Biochemist: What is the target, and what are we starting from?

Structural biologist: It is a Panacea domain-containing protein from Actinomycetaceae, possibly just one domain of it. The binder is a nanobody, numbered sequentially along its chain. Every structure and outcome here is computed, not measured.

Target: MKLQKLAFYSQAQHLAQYGSSLFPEDFEAWRGGPVAPELYVLHRGMFLIRPGELPSGDSSTLTDAERYLIDSVCSALGGMTGAELSERTHLESPWLDAREGLAPSDPSNTVITQEAMHSYYLEHPVVA

Starting nanobody: EVQLVESGGGLVQAGGSLRLSCVASGITISNLFLAWYRQPPGNERDWVATIYKDLTNYADSVKGRFTVSRDNAKNTLYLQMNSLEPEDTATYYCWDEPREIWGQGTLVTVSS

In silico complex, binder last:
């Protein structure tokens, strides 16, 4: 699940920095933090292959700018565990607001909108 | 209360087929992130297959032989297992990933 959090924060930084999405897939507010289920399905058998590449995603299609942004996010957050990243997402409004009215332990698959991510991370950038 | 109940396991000859079912209660399985795992005797649980919407993925050891599907009208997840081998002998579990809920398991024994 650490990969999913890094993907989420990469998407968040891209929205904040460029106003457009890095990934076309939606992120959902799962109990353990944001997850892009369509990406997660593709990497299920390869979730241990996160250093530098997504085998099914074909990293050769990334622009230099996208690659630099992802590397910056991974450098900034790579020292944190998946649990630490999950706790961080639980304190931020995109995840919290998508789960409004739910207990912390309640399951949910509500979409975290790109607008919610853009608004919050514009004011609280992942990478300063 | 959310429950997952597996069925359809049994004894089958190598080369045979079985279809496992996982019936959900207390929740509708459409658009859920669901998986099959298996635990061979004396071993850890191994991932077998995952389904989300129309997307599926499989462990290499079962690709081409196993198919995961769901029937939303019956609130049931299926695992069609073809070309079974003795190495497929295990207790099979369905798993709701976001809720971290396991079923009770159904035993499949493949004899040579």
């Amino acid at each position: 699940m650490k990969l999913q959090k890094l993907a989420f924060y990469s998407q968040a930084q891209h929205l904040a920095q460029y106003g457009s999405s890095l990934f076309p897939e939606d992120f959902e507010a799962w109990r353990g933090g944001p997850v892009a289920p369509e990406l997660y399905v593709l990497h299920r058998g390869m979730f241990l292959i996160r250093p530098g590449e997504l085998p099914s995603g074909d990293s050769s299609t990334l622009t230099d700018a996208e690659r630099y942004l992802i590397d910056s996010v991974c450098s900034a957050l790579g020292g944190m565990t998946g649990a630490e990243l999950s706790e961080r997402t639980h304190l931020e409004s995109p995840w919290l607001d998508a789960r409004e009215g739910l207990a912390p332990s309640d399951p949910s698959n509500t979409v975290i909108t790109q607008e919610a991510m853009h608004s919050y991370y514009l004011e609280h950038p992942v990478v300063a | 209360e959310v429950q997952l109940v597996e069925s359809g396991g049994g004894l089958v000859q190598a080369g045979g087929s079985l279809r496992l079912s996982c019936v959900a209660s207390g929740i509708t399985i459409s658009n859920l992130f669901l998986a099959w795992y298996r635990q061979p005797p004396g071993n850890e649980r191994d991932w077998v297959a995952t389904i989300y919407k129309d997307l599926t993925n499989y462990a290499d050891s079962v690709k081409g032989r196993f198919t995961v599907s769901r029937d939303n009208a019956k609130n049931t997840l299926y695992l069609q297992m073809n070309s079974l081998e003795p190495e497929d002998t295990a207790t099979y579990y369905c798993w709701d990933e976001p809720r971290e809920i396991w079923g009770q398991g159904t035993l499949v024994t493949v004899s040579s």

Biochemist: Where does the nanobody sit?

Structural biologist: On a helical stretch of the target, including Pro37, Glu38, Tyr40, Val41 and Leu42, and on loops bearing Glu28, Trp30, Arg31, Arg44 and Pro107 to Asn109.

Biochemist: The first step is K53P+E97I, in CDR2 and CDR3. What happens?

Structural biologist: The model finds it far less likely to bind than the start. The binder's Lys53 only grazed target Glu38, but its Glu97 packed against Trp30 and Tyr40, hydrogen-bonded to Tyr40 and formed a salt bridge with Arg44. Isoleucine cannot make those polar bonds, and proline restricts the backbone. No reliable pose emerges, and either edit could be responsible.

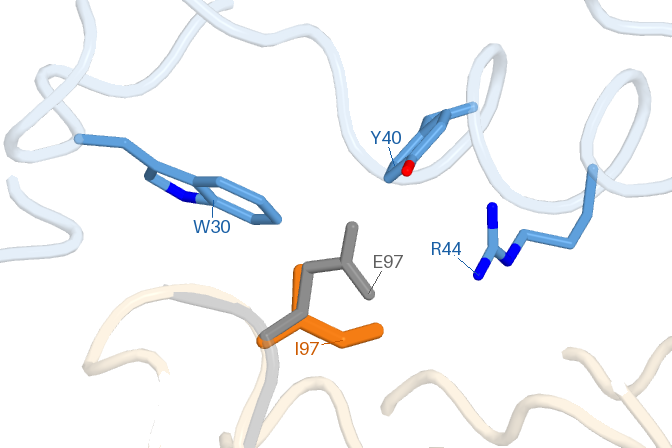
E97I, overlaid on the earlier pose, with the old side chain gray, the new one orange and target Trp30, Tyr40 and Arg44 blue. Dashes in these pictures mark polar contacts in a single prediction; the text goes by what most predictions agree on, which may be fewer bonds.

Biochemist: What about N57H, in CDR2?

Structural biologist: It is less likely to bind, by the model. Like asparagine, histidine rests on target Val41 and hydrogen-bonds to the backbone of Val41 and Leu42. The binder's Lys53 even gains a salt bridge with Glu38, so the contacts don't explain the decline.

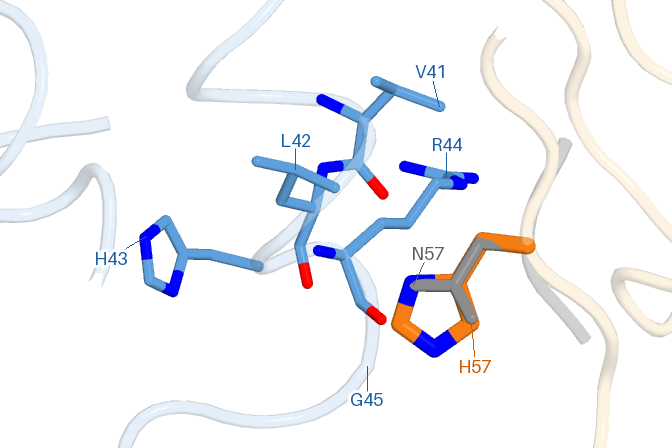
N57H beside target residues Val41 to Gly45.

Biochemist: And E97I+P98E, both in CDR3?

Structural biologist: Predicted binding becomes far less likely. The binder loses Glu97's carboxylate and the Pro98 ring that lay against target Trp30, and finds no dependable placement. A glutamate one position along evidently doesn't compensate, though the two effects can't be separated.

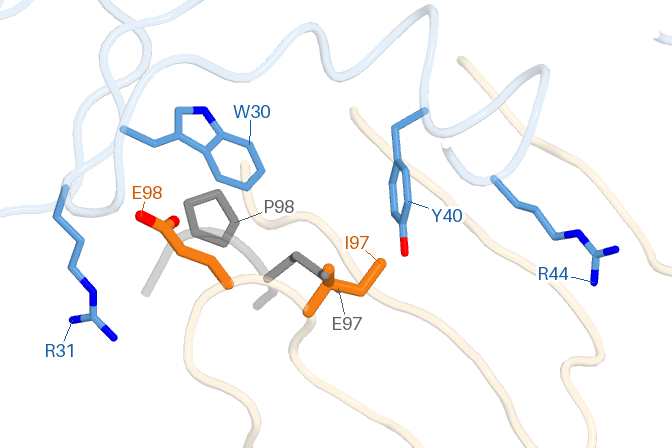
E97I+P98E with target Trp30, Arg31, Tyr40 and Arg44.

Biochemist: How does Y52Q+E97Q fare?

Structural biologist: The model rates it far less likely to bind. Tyr52, in CDR2, covered target Pro37, Glu38 and Val41 and hydrogen-bonded to Glu28. Glutamine removes the ring there and the charge at 97. Either might explain why the pose becomes uncertain.

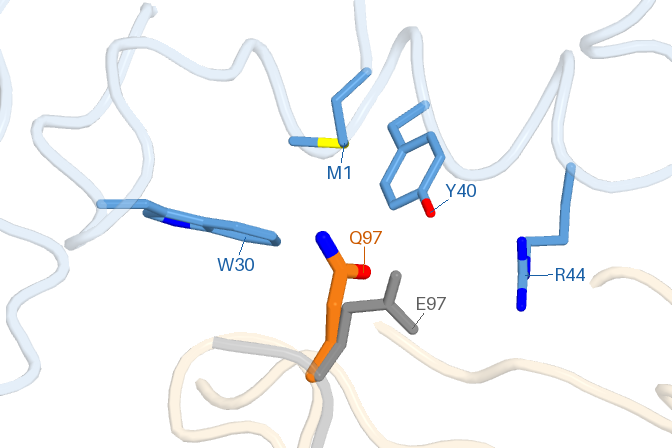
E97Q, overlaid on the earlier pose, near target Trp30, Tyr40 and Arg44.

Biochemist: What does Y52S do alone?

Structural biologist: It makes binding far less likely in the prediction, with no trustworthy pose. Serine keeps a hydroxyl but is probably too short to reach target Glu28 or cover the helix as tyrosine did.

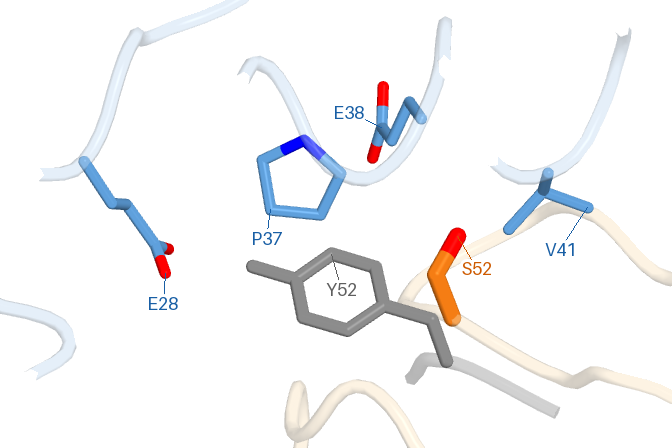
Y52S facing target Glu28, Pro37, Glu38 and Val41.

Biochemist: And Y52V+P98F?

Structural biologist: Far less likely to bind, by the model, which cannot settle on a placement. Valine lacks tyrosine's reach, while phenylalanine puts bulk where proline met target Trp30. Neither edit is isolated, and the start remains the running best.

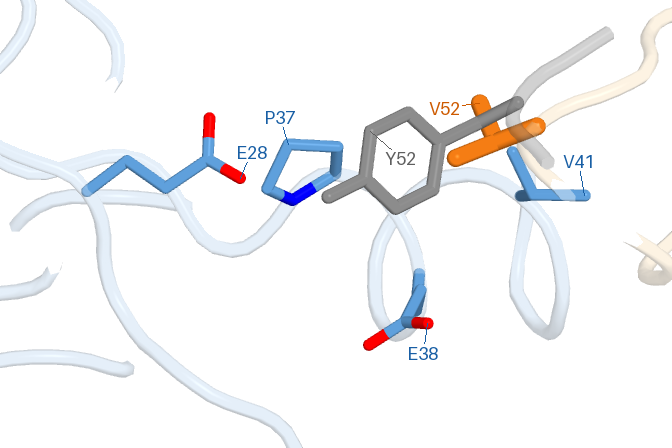
Y52V near target Glu28, Pro37, Glu38 and Val41.

Biochemist: What comes of R99M, in CDR3?

Structural biologist: This design is more likely to bind, by the model, and becomes the running best. Arginine touched target Pro107, and its backbone hydrogen-bonded to Arg31. Methionine gives up that bond but lies against both Pro107 and Ser108. Elsewhere on the binder, Pro98 reaches Asn109 and Lys53 pairs with Glu38, while Asn57 loses its bond to Leu42. An uncharged, flexible chain may suit this loop better, especially with the target's positive Arg31 nearby.

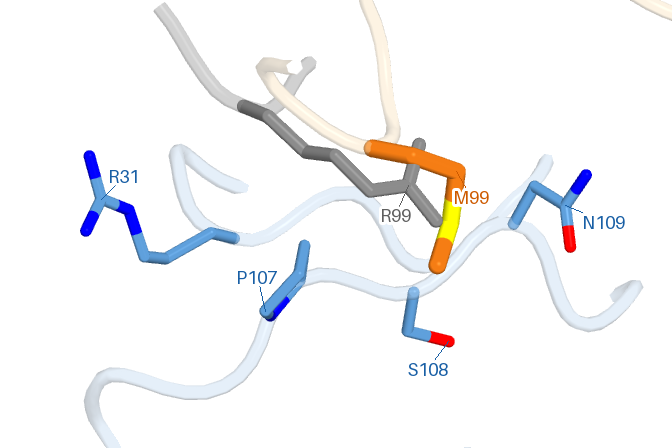
R99M with target Arg31, Pro107, Ser108 and Asn109.

Biochemist: Next is F33V+L55V, in CDR1 and CDR2.

Structural biologist: The model judges it more likely to bind than the running best, so both edits are carried forward. Val33 keeps phenylalanine's contacts with target Trp30, Pro37 and Tyr40 but leaves Val41, which the binder's Thr50 now meets. Val55 keeps Glu38 and Val41 and adds Leu42, and Asn57 regains its bond to Leu42. The salt bridges from Lys53 and Glu97 disappear. Smaller side chains may let the helix sit closer, but neither edit can take the credit alone.

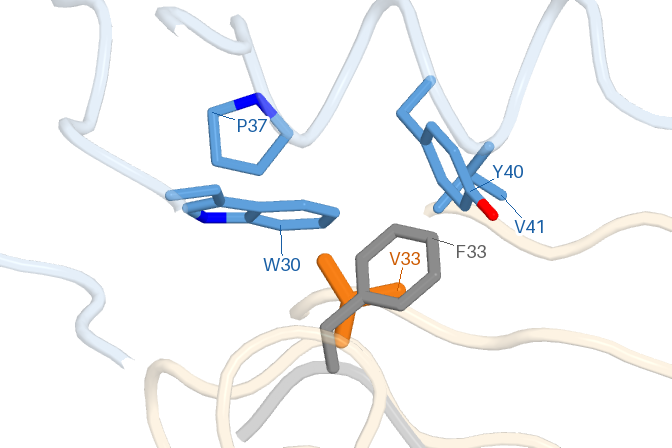
F33V against target Trp30, Pro37, Tyr40 and Val41.

Biochemist: What about N57Y?

Structural biologist: It is predicted to be far less likely to bind. In the running best, Asn57 hydrogen-bonds to the target backbone at Val41, Leu42 and Arg44; with tyrosine there is no credible pose. Together with the histidine result, this suggests a snug spot that prefers a small amide to a ring.

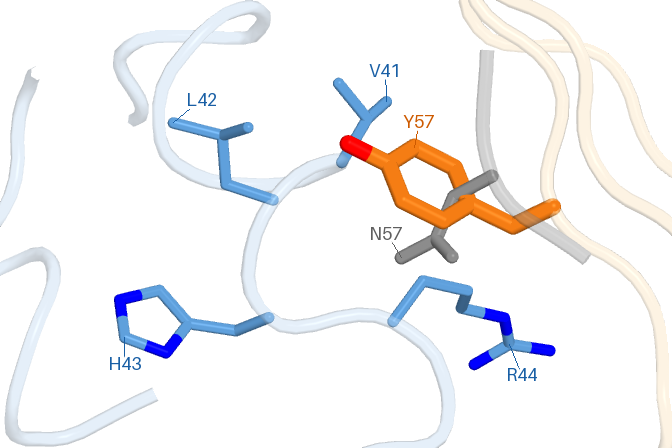
N57Y beside target Val41, Leu42, His43 and Arg44.

Biochemist: And P98L?

Structural biologist: By the model it is about as likely to bind, and it isn't kept. Leucine leaves target Trp30, keeps Asn109 and adds Pro107 and Ser108, while the binder's Met99 loses Ser108. The binder also gains hydrogen bonds from Asn31's backbone to Asn109 and from Tyr52 to Glu28, and its Glu100 meets Arg31. The gains and losses appear to cancel.

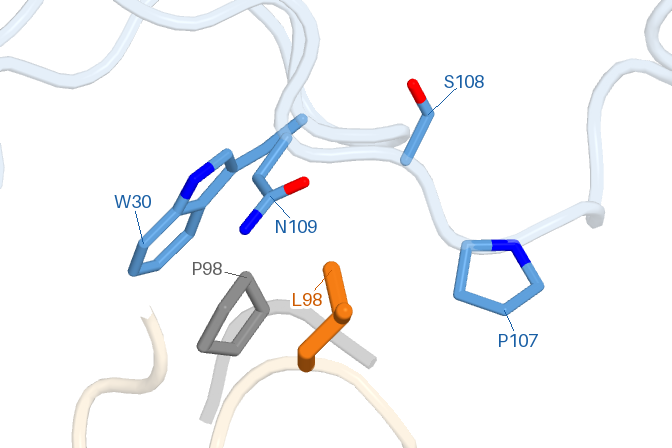
P98L among target Trp30, Pro107, Ser108 and Asn109.

Biochemist: How does Y52G turn out?

Structural biologist: Binding is less likely, according to the model. Tyrosine here packs against target Pro37 and Glu38, whereas glycine only brushes Glu38 and Val41. The backbones of binder Lys53 and Asp54 bond to Glu38, and Val33 reaches Val41, but this apparently cannot replace the ring. The drop is milder than with serine, though the surrounding design differs too.

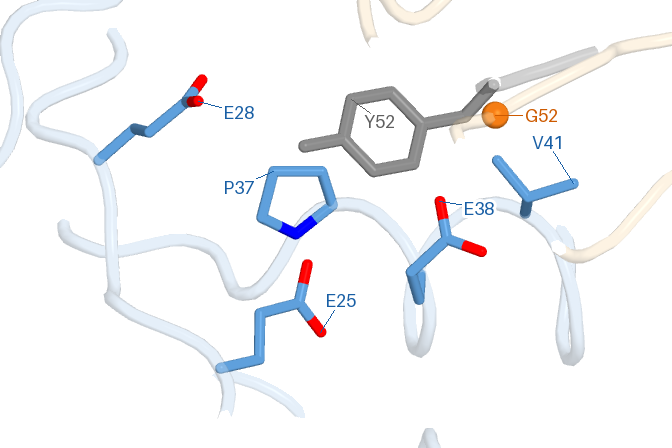
Y52G with target Glu28, Pro37, Glu38 and Val41.

Biochemist: What happens with E97Y?

Structural biologist: The model makes it less likely to bind. Tyrosine still touches target Trp30 but loses glutamate's packing and hydrogen bond with Tyr40. The binder's Pro98 also leaves Trp30 and Met99 leaves Ser108, although Asn31 and Tyr52 gain hydrogen bonds. The Arg44 salt bridge was already gone, so the link to Tyr40 and the fit of CDR3 probably matter here.

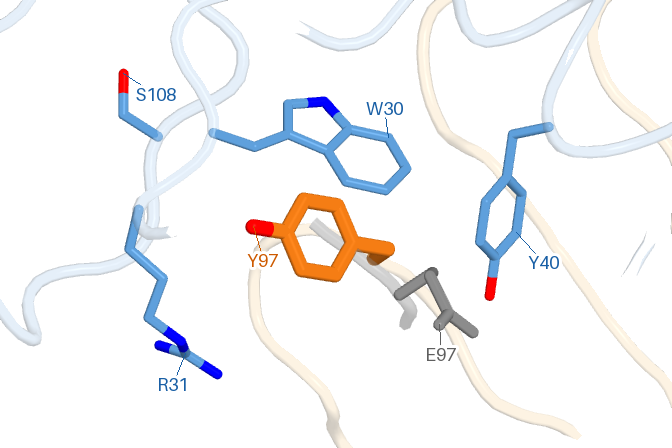
E97Y near target Trp30, Arg31, Tyr40 and Ser108.

Biochemist: And N31L, in CDR1?

Structural biologist: That leaves the design far less likely to bind in the model, and without a convincing pose. The binder's Asn31 only skimmed target Glu28 and Asn109, so contacts don't account for this. Asparagine might support the loop's shape.

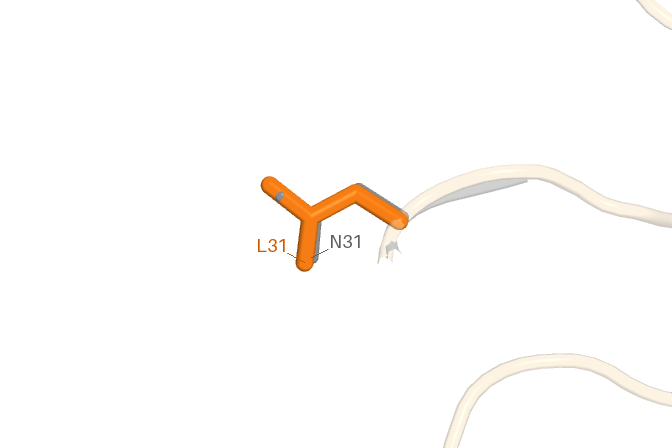
N31L, with no target residue close enough to draw.

Biochemist: What about T28A, also in CDR1?

Structural biologist: The predicted likelihood of binding is essentially unchanged, and the edit isn't kept. Neither threonine nor alanine makes lasting contact with the target, which fits a position outside the interface.

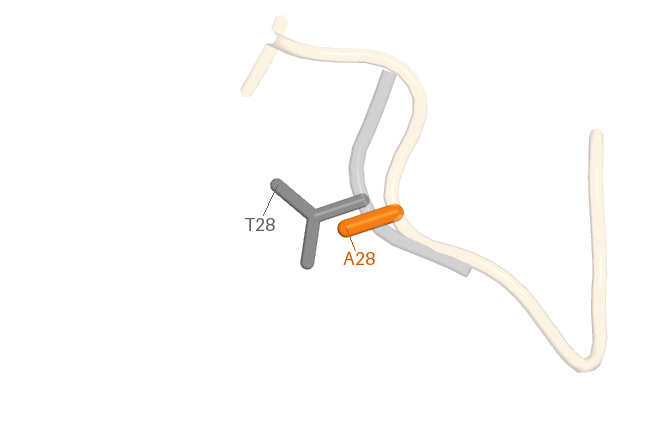
T28A, with no target residue near enough to show.

Biochemist: How does V33M do?

Structural biologist: It is far less likely to bind, by the model. Valine nestles against target Trp30, Pro37 and Tyr40; methionine yields no stable placement. Size alone is a poor explanation, since the larger phenylalanine was accommodated earlier. Side-chain shape or rigidity may matter.

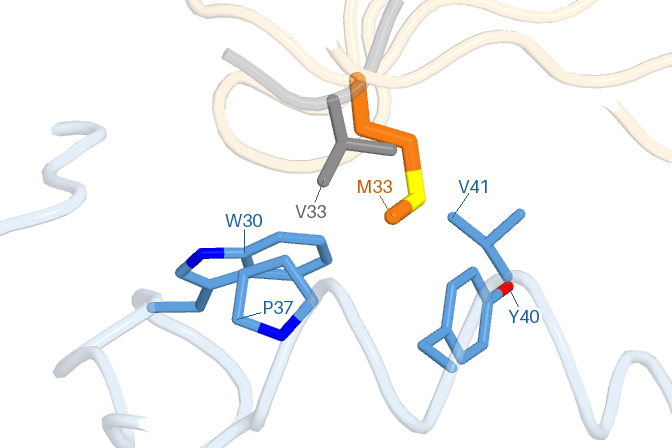
V33M facing target Trp30, Pro37, Tyr40 and Val41.

Biochemist: And L32H, in CDR1?

Structural biologist: The model finds it more likely to bind, making it the running best. Leucine hardly touched target Asn109, whereas histidine hydrogen-bonds to it. A polar ring plausibly suits that amide better than a hydrocarbon does.

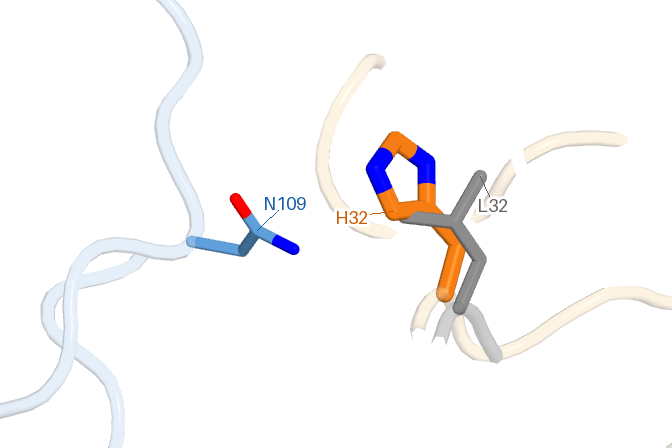
L32H beside target Asn109.

Biochemist: Which design is best overall?

Structural biologist: The one carrying L32H+F33V+L55V+R99M. It is predicted to be far more likely to bind than the start, although confidence in its interface is only moderate.

Final nanobody: EVQLVESGGGLVQAGGSLRLSCVASGITISNHVLAWYRQPPGNERDWVATIYKDVTNYADSVKGRFTVSRDNAKNTLYLQMNSLEPEDTATYYCWDEPMEIWGQGTLVTVSS

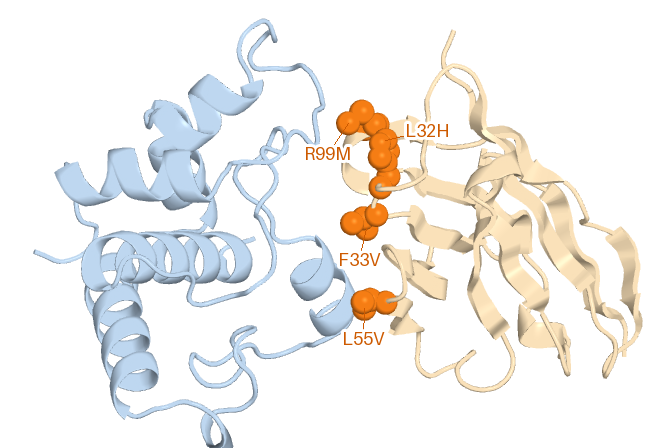
The final complex, with the target pale blue, the binder pale orange and side chains that differ from the start as orange spheres.

Biochemist: So what does this target want from a binder?

Structural biologist: The predictions favor compact nonpolar side chains against its helix, with valines at binder positions 33 and 55, tested only as a pair, alongside Thr50 and the ring of Tyr52. They favor polar partners at the edges: Asn57 for the target backbone, Glu97 for Tyr40 and His32 for Asn109. Uncharged Met99 suits the Pro107 loop. In the final model, binder Glu100 also pairs with Arg31, and framework Tyr37 and Trp47 hold Arg44, though none of these was varied.

Binder position 28 tolerates alanine, and 98 tolerates leucine. The predictions argue against shrinking Tyr52, putting a ring at 57, replacing Glu97, or placing methionine at 33 or leucine at 31.